The starting design is a 90-residue minibinder modelled against the small ribosomal subunit protein uS5 from the Parcubacteria group.

Target: MRREKPEFEQKLLDLARVTRVVKGGRRFRFRATLVIGDRKGKVGVGVAKGADVSDAIRKAYNDAKKSMINVKLSGNTISHDVEMKLGSAKILLKPASEGRGVIAGGAVRAVVDLAGVRDIVSKSIGNSNKLNVARATIEALKSLKAPRVKNEK

Starting binder: DEEFDEDDVDLTLKSEVIVGDDDDEDDENDRTYRAYMYFRFDGEILIVVYNDNGRVIKRKRFRRTTDNFLEYFNTFDEFVLEEVEEEEAQ

Structure prediction before any mutation:
């Protein structure tokens, strides 16, 4: 069976089943959290609920597409340190020299990797779930200033 | 030994089970169990089930043997429901 190639690469961060036990049985739904990107500066995070796993993932992919950002990369890294807090998530991103690689935890790693960052150091601080950490990382990357142009006059 | 660093985790599967009193329309009496299945980068899987008070009621650890996370997800949900039913019966 041949499948159409997706426009963006995706990485599933979380998949949840929520079950409510009620008189007469059980009711449940699914929630998927994923990151998408092109590894060329474009990256997004999405979350959605669905009646089954495939439905939740498809909706989360579409949700991520609606909120994608374009990261102002400085070569293989970012242009400056950034600290971002979003809810209980607090993250710190720092540029890294070529060849250092991505030193990041799961959710931060997924976001920066799919954004196309090849060298970066990060720290996730505090008690946070993966969605909050991913969103904080997106906001941090969104806040980056363009690299300074050398030889200004 | 149950402590883990989220930085070592690739994928998290979650199961939330909400149990309410049948005759109570007030959701404040609901009990929410939360269970997590952590897929570590090193190939280990850790399951932890928490009761409504945040206390761990079950842990399970084993080696990942397939890339099919949906197979794990289905088994995980049944395991969690069984643990919740046992806890509620006490």
């Amino acid at each position: 069976m041949r499948r159409e190639k997706p426009e963006f690469e995706q990485k599933l961060l979380d998949l949840a089943r929520v079950t409510r036990v009620v008189k007469g049985g059980r009711r449940f739904r699914f929630r998927a959290t994923l990151v998408i990107g092109d590894r060329k500066g474009k990256v997004g995070v999405g979350v959605a609920k669905g009646a089954d796993v495939s439905d939740a993932i498809r909706k989360a992919y579409n949700d991520a597409k609606k909120s994608m950002i374009n990261v102002k990369l400085s070569g293989n890294t970012i242009s400056h340190d950034v600290e971002m807090k979003l809810g209980s998530a607090k993250i710190l991103l720092k540029p890294a020299s070529e060849g250092r690689g991505v030193i990041a935890g799961g959710a931060v790693r997924a976001v920066v990797d799919l954004a196309g960052v090849r060298d970066i150091v990060s720290k996730s601080i505090g008690n946070s779930n993966k969605l909050n950490v991913a969103r904080a990382t997106i906001e941090a990357l969104k806040s980056l200033k363009a690299p300074r142009v050398k030889n200004e006059k | 030994d149950e402590e883990f660093d989220e930085d070592d985790v690739d994928l998290t599967l979650k199961s939330e089970v909400i149990v309410g009193d049948d005759d109570d329309e007030d959701d404040e009496n609901d009990r929410t169990y939360r269970a997590y299945m952590y897929f570590r980068f090193d190939g280990e899987i850790l399951i932890v089930v928490y009761n409504d008070n945040g206390r761990v009621i079950k842990r399970k650890r084993f080696r990942r043997t397939t890339d099919n996370f949906l197979e794990y997800f289905n088994t995980f949900d049944e395991f969690v429901l069984e643990e919740v039913e046992e806890e509620e019966a006490q």

The binder's first strand pairs with the target strand running from L13 to V21. Its first helix lies alongside, placing F69, L70 and F73 on a mostly hydrophobic patch and acidic side chains near the target's R17 and R26. All structures and binding effects here are computed estimates, untested by experiment. Each variant is made from the baseline, the best design so far.

## D10Y

The binder's D10 forms a salt bridge with target K11 and a hydrogen bond involving the backbone at target K130. What happens with D10Y?

Predicted affinity is about the same, and D10 stays. Tyrosine gives up both interactions and only grazes the target's L12 and L13, while binder D23 loses its salt bridge to target K23. These polar contacts appear dispensable.

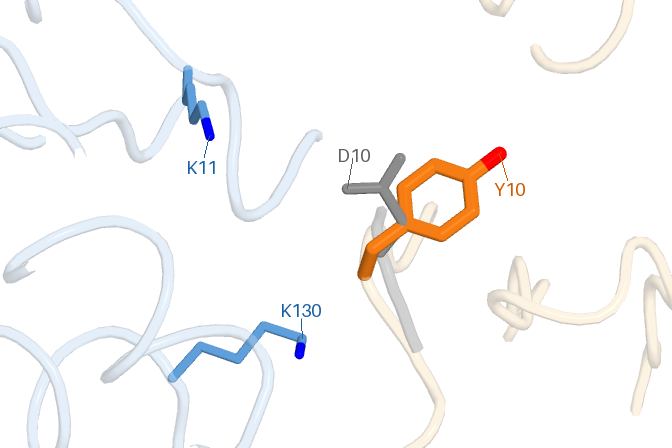
D10Y near target K11 and K130, with the old side chain gray, the new one orange and target residues blue. Only one of the repeated predictions is pictured each time, with dashes for its possible hydrogen bonds; the description keeps to bonds found in a majority of the models.

## S15Q/D77N

On the binder's strand, S15 hardly reaches target R17, while D77 on the helix packs against that arginine and pairs with its charge. How does S15Q/D77N fare?

It scores above the starting design and becomes the baseline. Q15 packs on target R17 and hydrogen-bonds to it and to T19, and N77 keeps its packing without the salt bridge. Glutamine's longer reach may explain the gain, though the mutations are not tested separately.

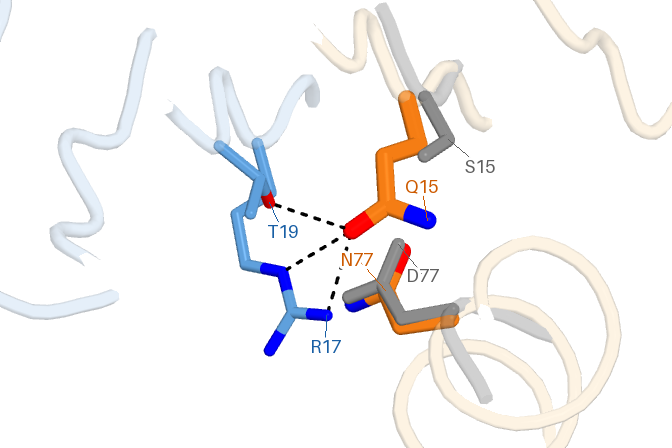
S15Q/D77N beside target R17 and T19.

## E6Q/V17M

The binder's loop residue E6 brushes target K130, and its strand residue V17 brushes target T19 and V21. What does E6Q/V17M do?

Predicted affinity is far lower, so neither mutation is kept. Q6 rests on target S128, and M17 packs on target T19 and V21. However, binder Q15 loses its hydrogen bond to T19, and F73 its contact with target A16. Methionine may disturb its neighbors, though the lost charge could also matter.

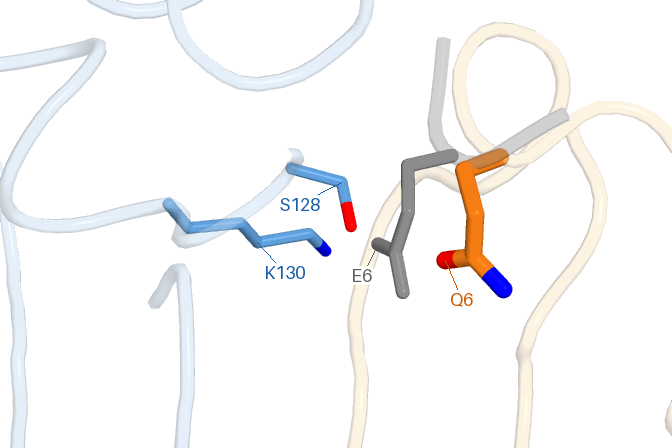
E6Q with target S128 and K130.

## T12R/E16W

Binder T12 pairs through its backbone with target L13 and L15. E16 does likewise with target R17 and T19, and also packs on V18. How does the paired strand take T12R/E16W?

The variant is computed to be strongly unfavorable and is dropped. R12 gains a salt bridge to target D14 and a hydrogen bond to the S128 backbone, but no longer pairs with L13. W16 keeps its backbone bonds and loses V18. The new polar contacts probably cannot offset a poorer strand fit.

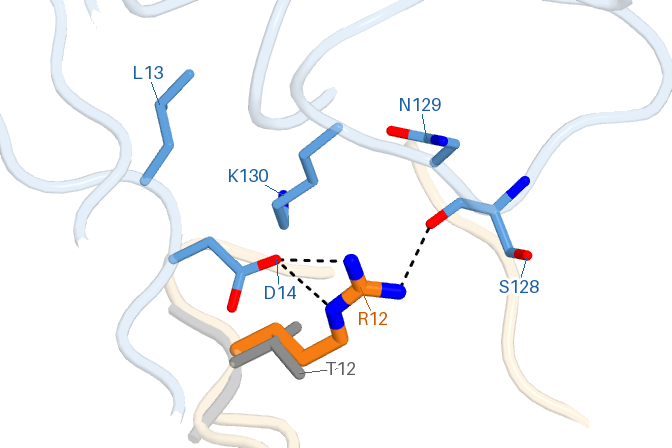
T12R among target L13, D14, S128, N129 and K130.

## T12W/E85N

Besides T12 in the paired strand, the binder has E85 on its helix, forming a salt bridge with target R26. Where does T12W/E85N rank?

It scores far below the baseline, which stands. W12 contacts target D14 and K130 but loses the backbone bonds to both L13 and L15, and N85 makes no lasting target contact. Either loss could be responsible.

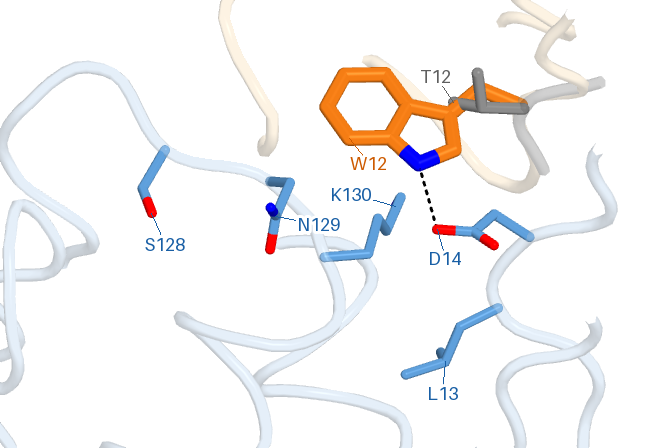
T12W surrounded by target L13, D14, S128, N129 and K130.

## V48I

V48, on the binder's third strand, has no stable contact with the target. Does V48I make a difference?

Predicted affinity is higher, and I48 joins the baseline. Isoleucine also stays clear of the target, so the contacts do not explain the gain. Its extra carbon might improve packing within the binder.

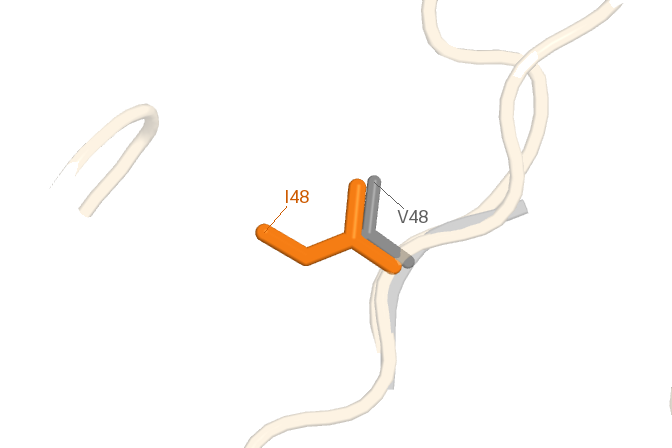
V48I, with no target residue close enough to be drawn.

## D7N

The binder's D7 sits in a loop against target G105. What follows when D7N removes its charge?

The mutation is computed to be unfavorable, so D7 remains. N7 touches the same glycine, leaving no obvious structural cause. The acid may suit the target's broadly positive surface.

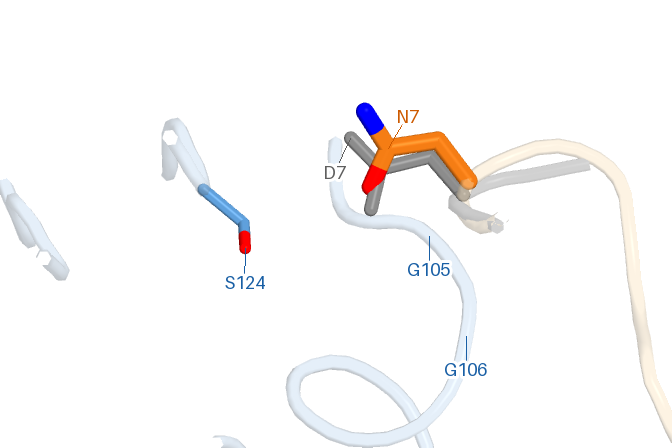
D7N near target G105, G106 and S124.

## K14E/L81M

Binder K14 pairs with the backbone of target L15 and R17, packs on D14 and A16, and forms a salt bridge with D14, while lying near the positive R31. On the helix, L81 leans on target R26. What comes of K14E/L81M?

This pair is computed to be favorable and is carried forward. E14 keeps the pairing and packing and now bridges to target R31, although it sits near the like charge of D14. M81 reaches target T19 as well as R26, and binder E78 gains a salt bridge to R26. Both better charge matching and wider packing could contribute.

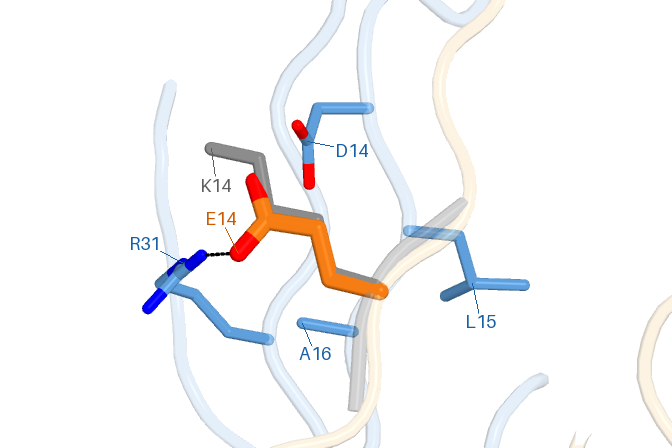
K14E alongside target D14, L15, A16 and R31.

## Q15R

Binder Q15 hydrogen-bonds to target R17 and T19 and packs against R17. How does Q15R compare?

It scores far below the baseline, and glutamine stays. R15 retains the packing and the bond to T19 but brings a positive charge next to target R17, making repulsion the likely cause. The salt bridge from binder E78 to target R26 also disappears.

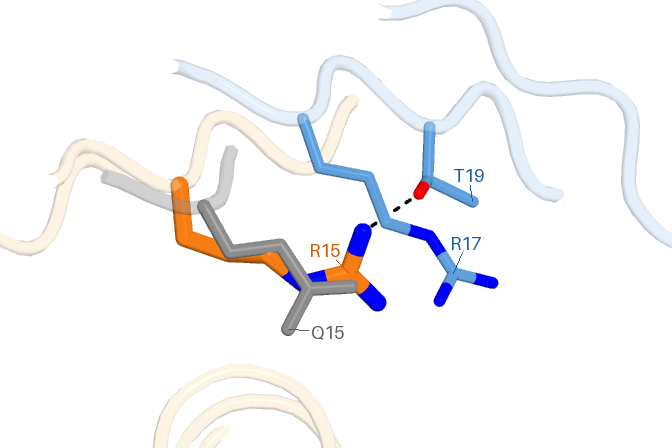
Q15R next to target R17 and T19.

## F73D/E78Q

On the binder's helix, F73 covers target L15, A16, R17, F30 and V53, while E78 pairs with the charge of target R26. What is the effect of F73D/E78Q?

Predicted affinity is much lower, and both mutations are discarded. D73 gains a salt bridge to target R17 but gives up all the ring's packing. Q78 has no persistent target contact, and Q15 loses its hydrogen bonds. Uncovering the hydrophobic patch is probably costly, though its share is not isolated.

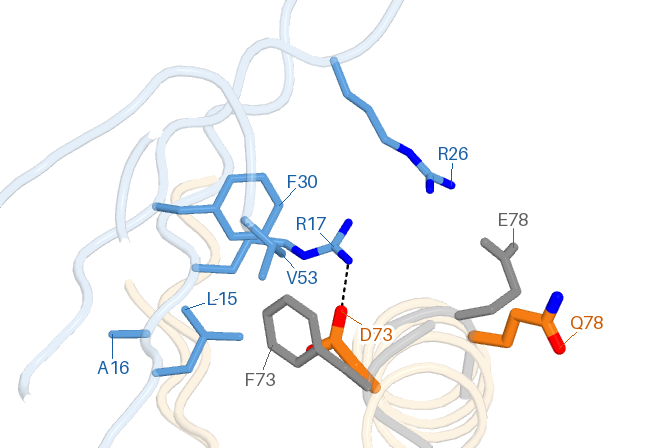
F73D/E78Q with target L15, A16, R17, R26, F30 and V53.

## T12L/F73W

In the baseline, binder T12 touches target K130 as well as pairing with L13 and L15, and F73 covers the patch around target F30. How does T12L/F73W perform?

The variant scores below the baseline and is set aside. L12 preserves the pairing and adds packing on target D14, and W73 touches the same residues as phenylalanine. Yet binder Q15 and M81 lose their links to target T19, and E78 its bridge to R26. The added bulk may shift the helix.

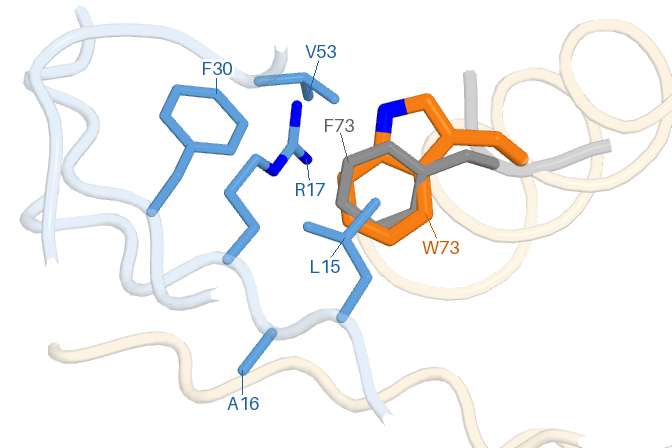
F73W against target L15, A16, R17, F30 and V53.

## E14K/N77D

Binder E14 bridges to target R31, and N77 packs on target R17. What if E14K/N77D restores the starting residues?

The reversal is computed to be highly unfavorable, so E14 and N77 remain. D77 regains its salt bridge to target R17, but K14 faces R31 without recovering its bridge to target D14. Binder Q15 also loses its bond to target T19. This supports keeping E14 and N77 without showing which matters more.

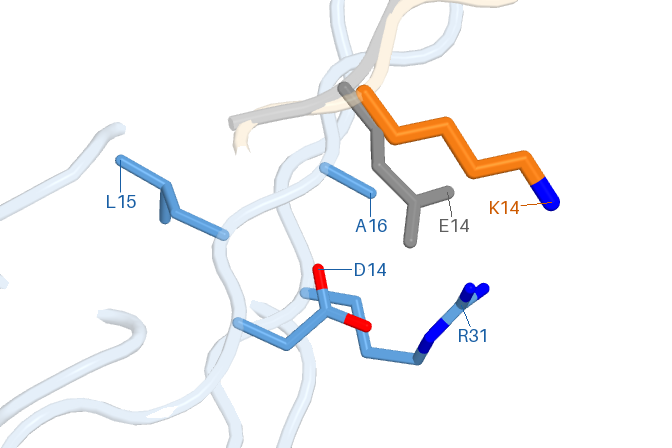
E14K near target D14, L15, A16 and R31.

## L11I

The binder's strand residue L11 rests on target L12 and L13. Does the different branching of L11I matter?

Predicted affinity is essentially unchanged, and leucine is kept. I11 packs only on target L12, while binder E6 gains a hydrogen bond to the backbone of target A107. Either hydrophobic shape seems acceptable.

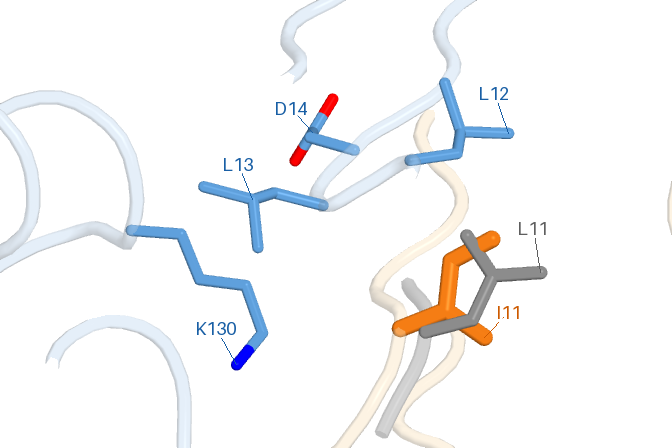
L11I with target L12, L13, D14 and K130.

## E6D/E16S

Binder E6 packs on target K130, and E16 lies against target V18 while pairing with R17 and T19. What does shortening both with E6D/E16S do?

The variant scores level with the baseline and is not adopted. D6 only skims target G106 and K130, and S16 loses V18 but keeps its backbone bonds. At position 16, the backbone seems to matter more than the glutamate side chain.

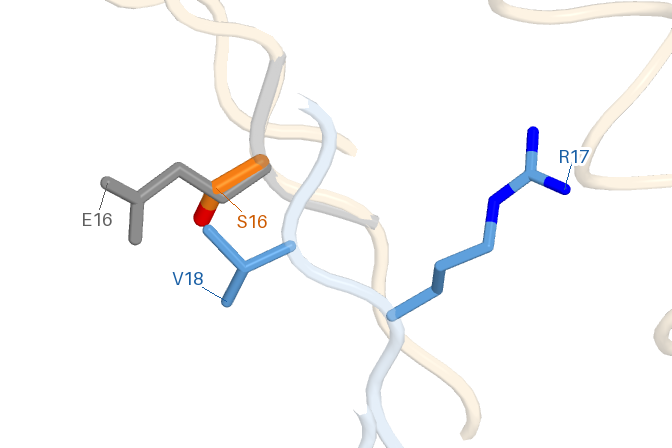
E16S beside target R17 and V18.

## F41Y

F41, in a binder loop, packs on target G106 and R109. How does the added hydroxyl of F41Y affect binding?

The mutation is computed to be neutral, and F41 stays. Y41 still packs on target R109 but no longer on G106, and its hydroxyl finds no partner on the target.

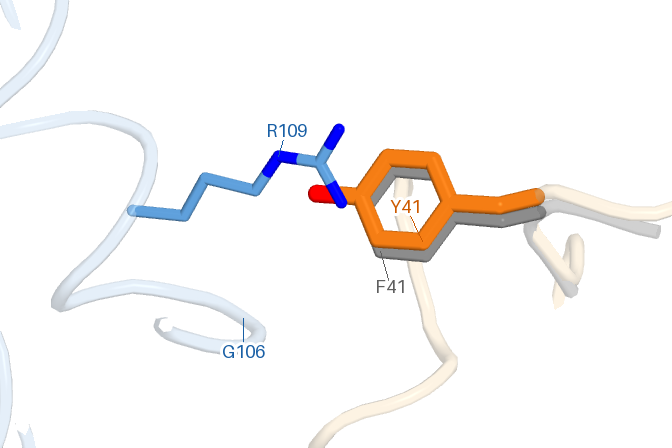
F41Y near target G106 and R109.

## What the predictions favor

The best design carries K14E/S15Q/V48I/D77N/L81M. It scores far above the starting design, and its interface is predicted with confidence.

Final binder: DEEFDEDDVDLTLEQEVIVGDDDDEDDENDRTYRAYMYFRFDGEILIIVYNDNGRVIKRKRFRRTTDNFLEYFNTFNEFVMEEVEEEEAQ

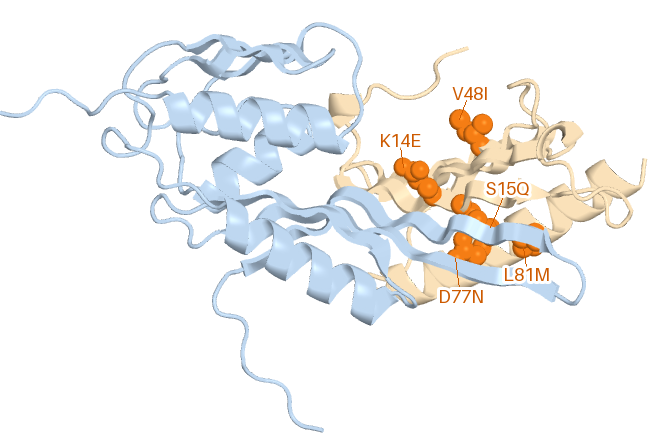
The final complex, with the target pale blue, the binder pale orange and side chains that differ from the start shown as orange spheres.

The predictions favor a binder strand that stays paired with the target through positions 12, 14, 16 and 18. They prefer the compact T12, an acidic E14 facing target R31, and a neutral hydrogen-bonding Q15 beside target R17 and T19. On the helix, F69, L70 and especially F73 cover the hydrophobic patch. N77 lies on target R17, while M81 and the acidic E78 and E85 engage target R26. Several of these preferences rest on paired mutations.

Single mutations support keeping the acidic D7 and, away from the interface, I48. Binder positions 10, 11, 16 and 41 tolerate some change. The features to avoid are a positive charge beside target R17 and, less certainly, a positive charge facing R31, bulkier residues at binder positions 12 and 17, and a salt bridge gained at the expense of strand pairing or aromatic packing.